# An Antibody Interface on the Glycine Cleavage System H Protein

Target, the glycine cleavage system H protein from Saccharomycetales: MFSSIAKSSTILSRSSFRLFLRAQSTNALTKTQLPFAYSPTGPASIKYTTQHEWLATHSDKTTFLGITKYAADALGDATYIELPEIDTEVEAGDSISSVESVKSASEIYFPIKGTVVEVNENLIENPQLINIDPMGSGWIAKIKIDDEKDLVSKDLLELEQYENYLKNHTEE

Starting antibody Fv: VH: QVQLQESGPGLVKPSETLSLTCTVSGGSISGRNDIWTWIRQSPGKGLEWIGHIIQGKYPSYNPSLKSRLTISIDTSKTQFSLKLSSVTAADTAIYYCVRADIGSKTEIWGQGTMVTVSS VL: DIQMTQSPSSLSASVGDRVTITCQASQDVYGFLNWYQQKPGKAPKLLIYDASKLQTGVPSRFSGSGSGTDFTFTISSLQPEDIATYFCQHRTWGTRAFGGGTKVEIK

Predicted complex (target, then binder):
Amino acid sequence: MFSSIAKSSTILSRSSFRLFLRAQSTNALTKTQLPFAYSPTGPASIKYTTQHEWLATHSDKTTFLGITKYAADALGDATYIELPEIDTEVEAGDSISSVESVKSASEIYFPIKGTVVEVNENLIENPQLINIDPMGSGWIAKIKIDDEKDLVSKDLLELEQYENYLKNHTEE
Amino acid sequence: QVQLQESGPGLVKPSETLSLTCTVSGGSISGRNDIWTWIRQSPGKGLEWIGHIIQGKYPSYNPSLKSRLTISIDTSKTQFSLKLSSVTAADTAIYYCVRADIGSKTEIWGQGTMVTVSS
Amino acid sequence: DIQMTQSPSSLSASVGDRVTITCQASQDVYGFLNWYQQKPGKAPKLLIYDASKLQTGVPSRFSGSGSGTDFTFTISSLQPEDIATYFCQHRTWGTRAFGGGTKVEIK
């Protein structure tokens, strides 16, 4: 029945499920959506930053970028996003996008070198998709990274390390 | 108030290119908060989205028409346009241009123009 | 490609009746679904946006509900001026598509 409590809906509606499993289970990629499902077996690498971005890198170096469920919740309902231009070259640490809500605004960074090859144009008209499914259909940009060795960095976290980071740096 | 008016030939021969222009009056077309859209309606077939464009972005096209379709904005003339190549009788329709405001979700429709594809 | 299946294709009802039209998307469109009314000889008019939000000036007898793939449009008490064809439309994934339409007539 349960092998992972984080992925189960038990009593409440599916949208209410995430309120009971705050942060831990909801920062995993949505497996039925493009960032995961781009490859038959999912991405070769999934990394997180302490600035609350996630990177899903596939074997062809295609990397999907988004913000975590934690960050989307902290932002509030998104009202606008500035998407990068296709073919933009990205240096490590560049701000490539910004997202706004009525509460706040946040810069979105990319931690390694690459080139923007696609953006999620659904977000132009429907920025709230960032809040609805941040770990899936709310992906922001698709970046072809220069060198997959750049993913080997102590500054890039696995999911468990990211969840531990959240516990130790709690934002209330 | 913003008004939209379609213009172009009402009759086009098969295999030729259909070319339509939507003239926008009472407003500008240079902002990035609007979606400039072409929609058509064939007799008895309901509504079909052709494609749209946002200023400064690549257009989005109906996949069934994409290989034959170009949509563009001319900010200096306050117009946006549609070109559909290699037309057949199946392209006979009333063609509408539409402005959709991204924020308020309001829409302004042109009156529509009938285009007949016939030899 | 997201396909919109709209039911029924036509209906007849009496003045004062409750009318219900359904729309089903082939993929999740979340709440990004519009409803339009088209009277003969006129351009379509947006009645409801984002599944349930009433456009300014639209009478309160019109309503919409649903999310994901299944959506419902309701006229709570049909009036003679509501004779029209009604269309759903999604606006997700960088595209738009309309349902096949529902022609509403008075008995």
């Amino acid at each position: 029945m349960f092998s992972s409590i984080a992925k189960s809906s038990t009593i409440l509606s599916r949208s209410s499920f995430r309120l009971f499993l705050r942060a831990q289970s909801t920062n995993a990629l949505t497996k039925t959506q493009l960032p995961f499902a781009y490859s038959p077996t999912g991405p070769a690498s999934i990394k997180y930053t302490t600035q609350h971005e996630w990177l899903a890198t596939h074997s062809d170096k295609t990397t999907f970028l988004g913000i975590t469920k934690y960050a989307a919740d902290a932002l509030g309902d998104a009202t606008y996003i500035e998407l990068p231009e296709i073919d933009t070259e990205v240096e490590a640490g560049d701000s490539i996008s910004s997202v706004e809500s009525v509460k706040s605004a946040s810069e979105i960074y990319f931690p390694i070198k690459g080139t923007v090859v696609e953006v999620n144009e659904n977000l132009i008209e429907n920025p709230q998709l960032i809040n609805i499914d941040p770990m899936g259909s709310g992906w922001i940009a698709k970046i072809k990274i220069d060198d997959e060795k750049d993913l080997v960095s102590k500054d890039l976290l696995e999911l468990e390390q990211y969840e531990n980071y959240l516990k130790n740096h709690t934002e209330e | 108030q913003v008004q939209l008016q379609e213009s172009g030939p009402g009759l086009v021969k098969p295999s030729e290119t259909l070319s339509l222009t939507c003239t926008v009056s009472g407003g500008s077309i240079s902002g990035r908060n609007d979606i400039w859209t072409w929609i058509r309606q064939s007799p008895g077939k309901g509504l079909e989205w052709i494609g749209h464009i946002i200023q400064g972005k690549y257009p989005s096209y109906n996949p069934s028409l994409k290989s034959r379709l170009t949509i563009s904005i001319d900010t200096s003339k306050t117009q946006f346009s549609l070109k559909l190549s290699s037309v057949t009788a199946a392209d006979t329709a009333i063609y509408y241009c539409v402005r959709a405001d991204i924020g308020s979700k309001t829409e302004i429709w042109g009156q529509g123009t009938m285009v007949t594809v016939s030899s | 490609d997201i396909q919109m299946t709209q039911s029924p294709s036509s209906l007849s009802a009496s003045v004062g009746d409750r009318v219900t039209i359904t729309c089903q998307a082939s993929q999740d469109v979340y709440g990004f679904l519009n409803w339009y009314q088209q009277k003969p000889g006129k351009a379509p008019k947006l009645l409801i946006y984002d599944a349930s939000k009433l456009q300014t000036g639209v009478p309160s007898r019109f309503s919409g509900s649903g999310s994901g793939t299944d959506f419902t449009f309701t006229i709570s008490s049909l009036q003679p001026e509501d004779i029209a064809t009604y269309f759903c439309q999604h606006r997700t994934w960088g595209t738009r598509a309309f349902g096949g339409g529902t022609k509403v007539e008075i008995k």

The site is a partly helical stretch of the target, running roughly from N122 to S137. In the starting design, heavy-chain I35 and K105 and light-chain R91 and R96 surround target E125. Light-chain Y30 and F32 lie against target L129 and its neighbours, while light-chain W93 reaches target N122 and S137. Numbering is sequential along each chain and follows no antibody scheme.

All structures here, and all effects of edits on binding, are computational predictions, not measurements. Each step edits the best design so far, called the reference, and is compared with it.

## Around target E125 and the light-chain loops

The first step is heavy-chain A100Y + light-chain G31I + light-chain R91H. The alanine and glycine have no steady contact, while the arginine, in CDR-L3, packs against target E125 and hydrogen-bonds to target N126. The predicted effect is to strengthen binding, and this design becomes the reference. Heavy-chain Y100 now rests on target E125, and light-chain I31 on target I132. Light-chain H91 keeps the arginine's contacts and adds a hydrogen bond to the glutamate. Elsewhere, heavy-chain K105 loses its bond to the target backbone, but heavy-chain I102 and light-chain Y30 and G94 gain contacts. Added packing and a well-placed imidazole may both help, though their shares cannot be separated.

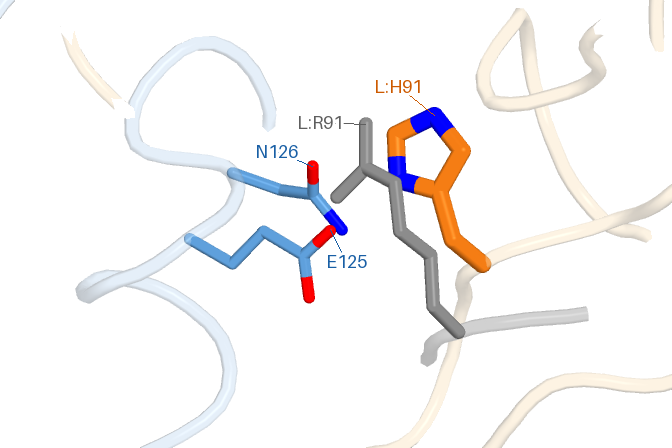
Light-chain R91H beside target E125 and N126, with the old side chain in gray, the new one in orange and target residues in blue. Only one of the repeated predictions is pictured each time, with dashes for its possible hydrogen bonds; a bond that most other predictions lack is treated as absent in the text.

Next comes light-chain Y30M + D50Y + G94S. The tyrosine packs against target L129, I132 and S137 and hydrogen-bonds to target D133 and S137. The aspartate bonds to target Q128, and the glycine's backbone to target N122. Checked in silico, the combination looks like a downgrade and is set aside. The methionine retains only target L129, the new tyrosine merely packs against target Q128, and the serine grazes target E121 and E125. All three positions give up hydrogen bonds, which plausibly explains the decline.

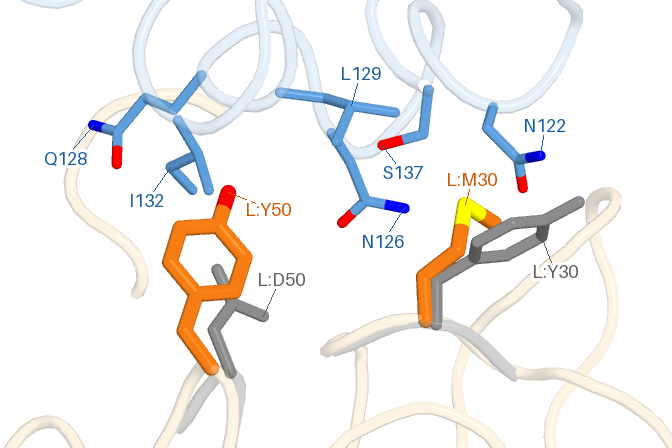
Light-chain Y30M and D50Y near target N122, N126, Q128, L129, I132 and S137, with the old binder laid onto the new pose.

Heavy-chain I35H + light-chain R96Y alters two partners of target E125: the isoleucine packs against it, and the arginine forms a salt bridge with it. The pair likely makes a looser binder than the reference, which stays. The new histidine packs against and hydrogen-bonds to the glutamate, but the tyrosine finds no steady partner, and light-chain H91 loses its own bond to that carboxylate. A neutral donor may be a poor substitute for a positive charge here.

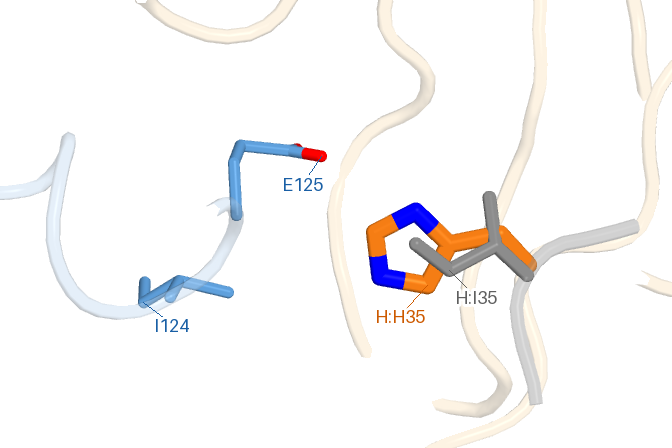
Heavy-chain I35H near target I124 and E125, with the old binder laid onto the new pose.

The following step is heavy-chain I102L + light-chain F32L + light-chain R96G. The isoleucine, in CDR-H3, touches target I124 and E125. The phenylalanine, in CDR-L1, spans target N126, Q128, L129 and I132, and the arginine supplies the salt bridge to target E125. In the prediction this mutant is a large step backward, and it is dropped. It cannot be placed on the target with confidence, so there are no new contacts to read. Removing both a broad ring and a charge pair may be too much, but no single edit can be blamed.

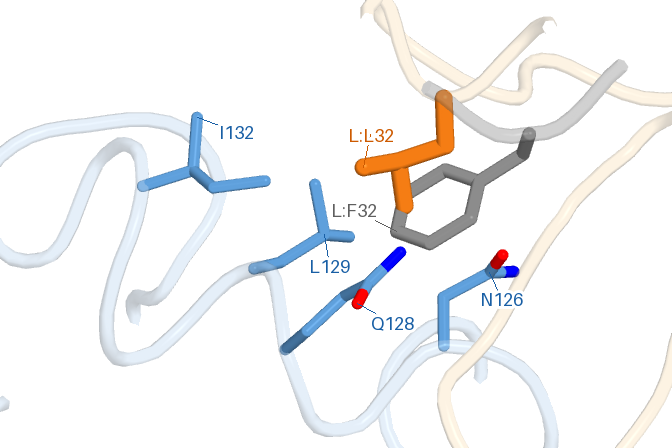
Light-chain F32L with target N126, Q128, L129 and I132.

Light-chain H91K replaces the histidine that hydrogen-bonds to target E125 and N126. The edit is predicted to weaken binding, so the histidine stays. Lysine keeps only the backbone bond to target N126, and light-chain Y30 and G94 each lose a hydrogen bond too. Although a positive charge might seem ideal beside a glutamate, neither lysine nor the original arginine forms a salt bridge from here. The compact ring's fit probably matters more than charge.

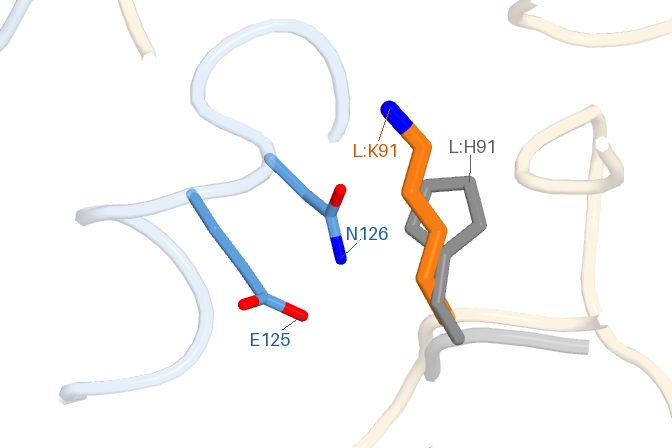
Light-chain H91K beside target E125 and N126.

Light-chain Y30R changes the tyrosine that covers target L129 and I132 and bonds to target D133 and S137. In silico it looks like a severe downgrade and is not kept. Arginine forms a salt bridge with target D133 but leaves the other three residues, while light-chain W93 and G94 also lose contacts. An exposed charge pair apparently cannot replace a ring that covers hydrophobic side chains and carries a bonding hydroxyl. The methionine tried earlier also lacks that combination.

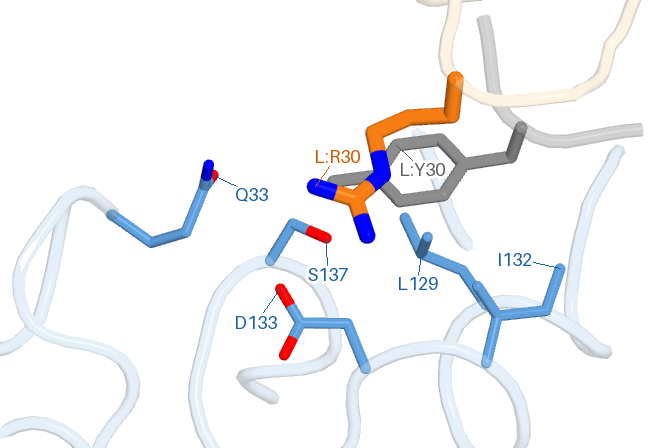
Light-chain Y30R with target Q33, L129, I132, D133 and S137.

## CDR-H2 and target I124

Heavy-chain K57G removes a lysine that lies against target I124. It likely gives a looser binder, and the reference is unchanged. Glycine makes no steady contact, and the hydrogen bond to target N122 passes from light-chain G94 to T92. The loss may come from uncovering the isoleucine, or from the flexibility glycine brings to the loop.

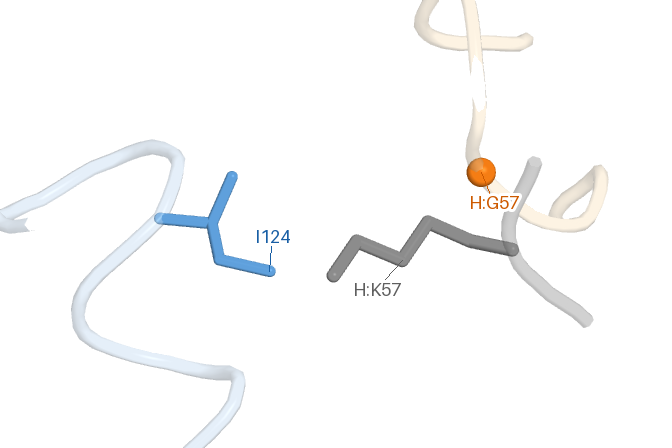
Heavy-chain K57G beside target I124.

Heavy-chain Q55D edits a nearby glutamine with no steady target contact. This mutant looks like an improvement in the prediction and becomes the reference. The aspartate and heavy-chain I54 both settle against target I124. Heavy-chain K57 gains a salt bridge with target E85 and heavy-chain Y58 reaches target E121, although heavy-chain Y100 leaves target E125. Aspartate is no natural partner for isoleucine, so the benefit is probably indirect: a short carboxylate may favor a loop shape that presents its neighbours well.

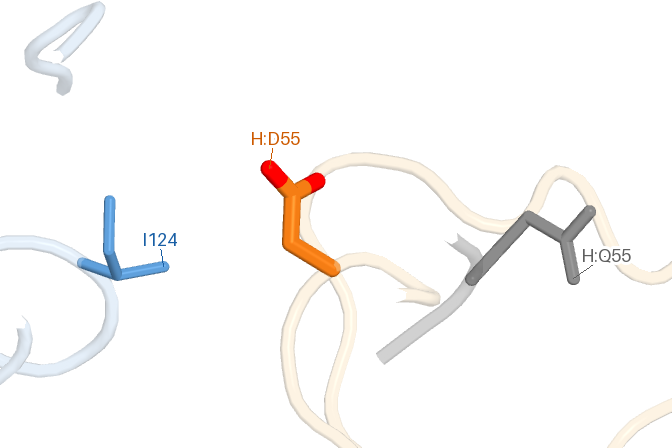
Heavy-chain Q55D beside target I124, with the old binder laid onto the new pose.

In heavy-chain I54L + light-chain G94N, the outgoing isoleucine touches target I124, and the glycine bonds through its backbone to target N122. Together the edits are expected to strengthen binding, and both are carried forward. Each new residue keeps the old contact and adds packing against target E121. Heavy-chain Y58 extends to target V119, while light-chain D50 loses its bond to target Q128. Fuller coverage around target E121 is a likely reason, though neither edit is tested alone.

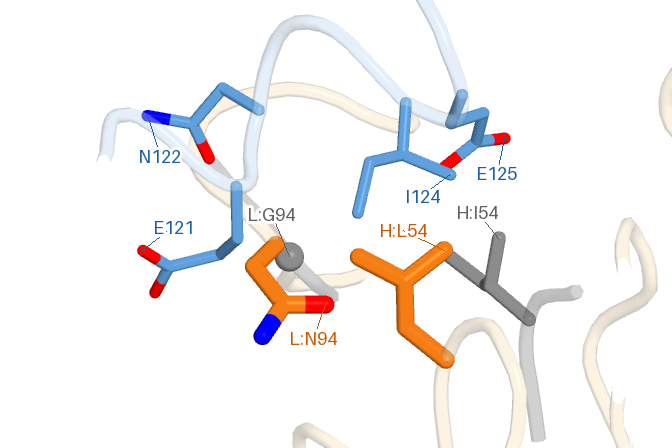
Heavy-chain I54L and light-chain G94N with target E121, N122, I124 and E125.

## The heavy-chain loops and their light-chain neighbours

Heavy-chain D55S + I102L changes two residues that rest on target I124, the second of which also touches target E125. The computed result is a downgrade, and the reference stands. Serine only brushes target I124, and leucine keeps just the glutamate. Heavy-chain L54 and light-chain N94 leave target E121, and heavy-chain Y58 leaves target V119. Thinner support at target I124 may loosen this whole edge of the interface.

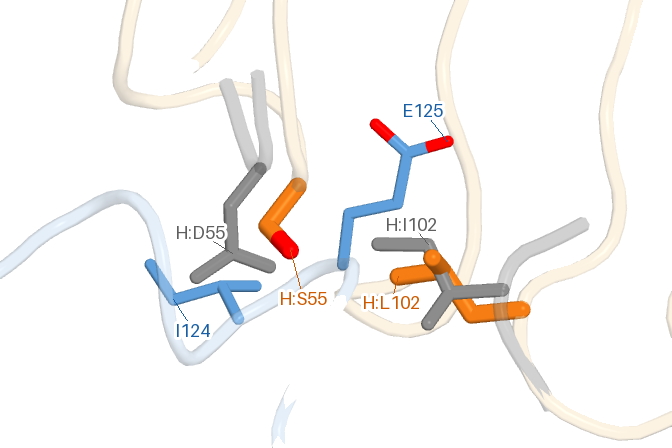
Heavy-chain I102L and D55S with target I124 and E125.

Heavy-chain D55L + heavy-chain I102R + light-chain R96L replaces those same two residues along with the salt-bridge partner of target E125. The result is likely a far looser binder and is discarded. Neither leucine holds a steady contact, while the new arginine packs against target E125 and bonds to the backbone of target I124. The pose shifts: heavy-chain R32 reaches target Y80 and E100, but CDR-H2 loses its salt bridge to target E85 and some of its packing. The new contacts apparently do not repay the two lost salt bridges.

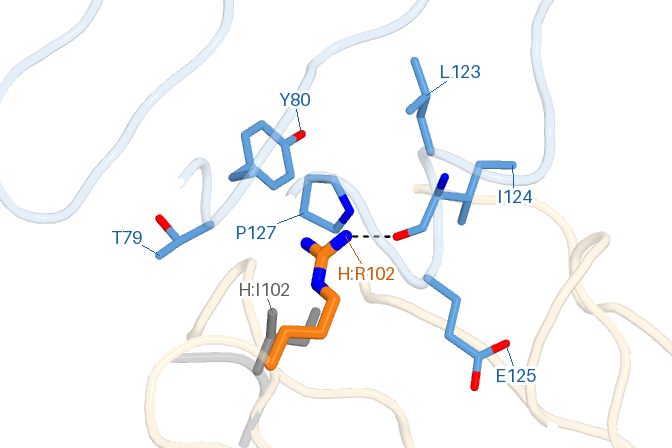
Heavy-chain I102R near target T79, Y80, L123, I124, E125 and P127, with the old binder laid onto the new pose.

Heavy-chain Y58V + light-chain F32I exchanges two aromatic residues. The tyrosine covers target V119, E121 and I124, and the phenylalanine covers target N126, Q128, L129 and I132. The prediction shows a major step backward, and the reference is retained. No reliable arrangement of the complex emerges. Short, branched side chains probably cannot span what the rings cover, although the damage cannot be divided between the two edits.

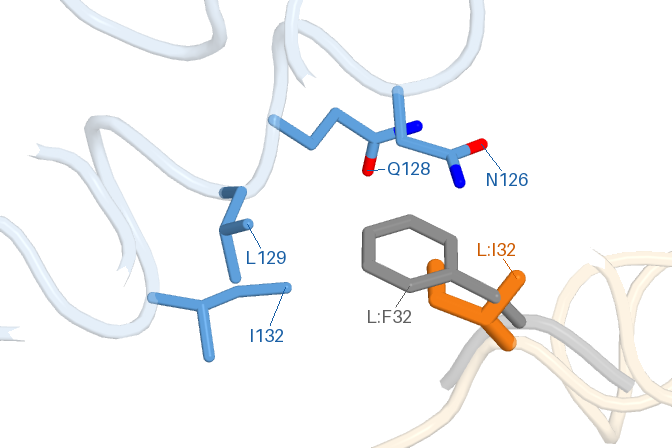
Light-chain F32I with target N126, Q128, L129 and I132, the variant laid onto the earlier design's pose.

Heavy-chain D55N + I102R again replaces the aspartate on target I124 and the isoleucine on target I124 and E125, this time with light-chain R96 intact. The modelled effect is weaker binding, so neither edit is kept. Asparagine bonds to target Y80, and arginine to the backbone of target I124 and E125. The pose shifts, heavy-chain R32 again meets target Y80 and E100, and the same CDR-H2 contacts disappear. The new arginine, present in both shifted designs, may drive the movement, but the aspartate is also missing from both.

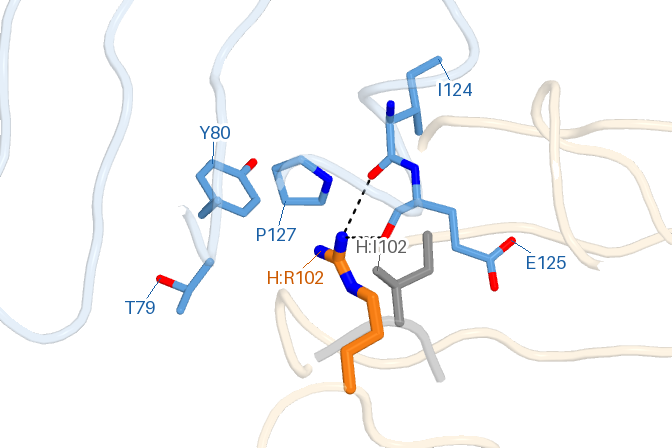
Heavy-chain I102R with target T79, Y80, I124, E125 and P127.

Heavy-chain D55F changes only the aspartate lying against target I124. Checked in silico, it looks like a large downgrade and is not adopted. The ring does pack against the isoleucine, but heavy-chain L54 leaves target E121, heavy-chain K57 loses target E85, and heavy-chain Y58 leaves target V119. Its bulk probably disturbs the loop. Since serine and asparagine also appear in poorer designs, small size alone may not be enough, and the carboxylate itself may matter.

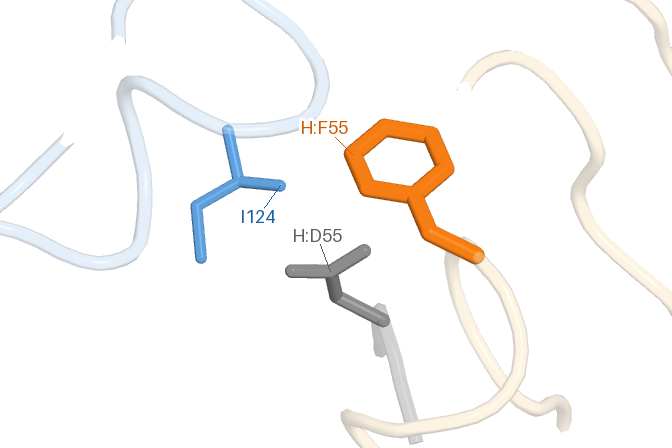
Heavy-chain D55F beside target I124.

## The resulting interface

The best design carries heavy-chain I54L + Q55D + A100Y and light-chain G31I + R91H + G94N. Its interface is modelled with confidence, and it is predicted to bind far better than the starting antibody.

Its sequence is: VH: QVQLQESGPGLVKPSETLSLTCTVSGGSISGRNDIWTWIRQSPGKGLEWIGHILDGKYPSYNPSLKSRLTISIDTSKTQFSLKLSSVTAADTAIYYCVRYDIGSKTEIWGQGTMVTVSS VL: DIQMTQSPSSLSASVGDRVTITCQASQDVYIFLNWYQQKPGKAPKLLIYDASKLQTGVPSRFSGSGSGTDFTFTISSLQPEDIATYFCQHHTWNTRAFGGGTKVEIK

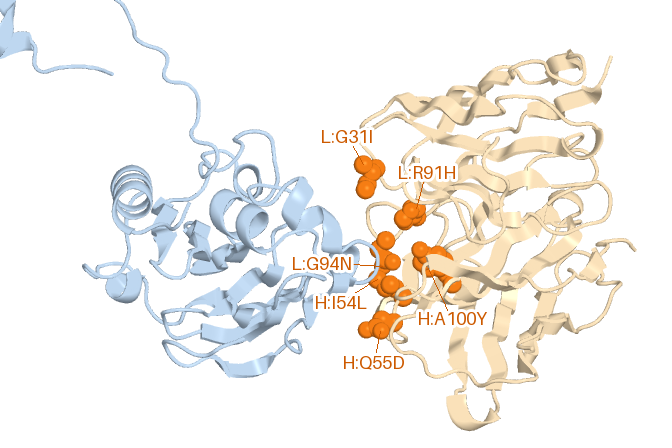
The whole final complex, with the target in pale blue, the binder in pale orange and side chains that differ from the start as orange spheres.

At target E125, the predictions favor a histidine at light-chain 91 for hydrogen bonding, an arginine at light-chain 96 for the salt bridge, and isoleucines at heavy-chain 35 and 102 for packing. Around target L129 and I132, they favor tyrosine at light-chain 30, whose hydroxyl can reach the adjacent polar residues, with isoleucine at 31 and phenylalanine at 32. Along target V119, E121 and I124, they favor leucine at heavy-chain 54, aspartate at 55 and tyrosine at 58, with lysine at 57 reaching target E85 and light-chain N94 bonding to target N122. The evidence is most direct for light-chain 30 and 91 and heavy-chain 55 and 57, which were edited alone. The other preferences rest on combined edits.

The predictions argue against replacing the broad aromatic contacts with aliphatic side chains, removing the light-chain arginine that pairs with target E125, or putting bulk at heavy-chain 55. They also discourage adding positive charge merely because a target carboxylate is nearby, particularly when it costs existing packing and hydrogen bonds.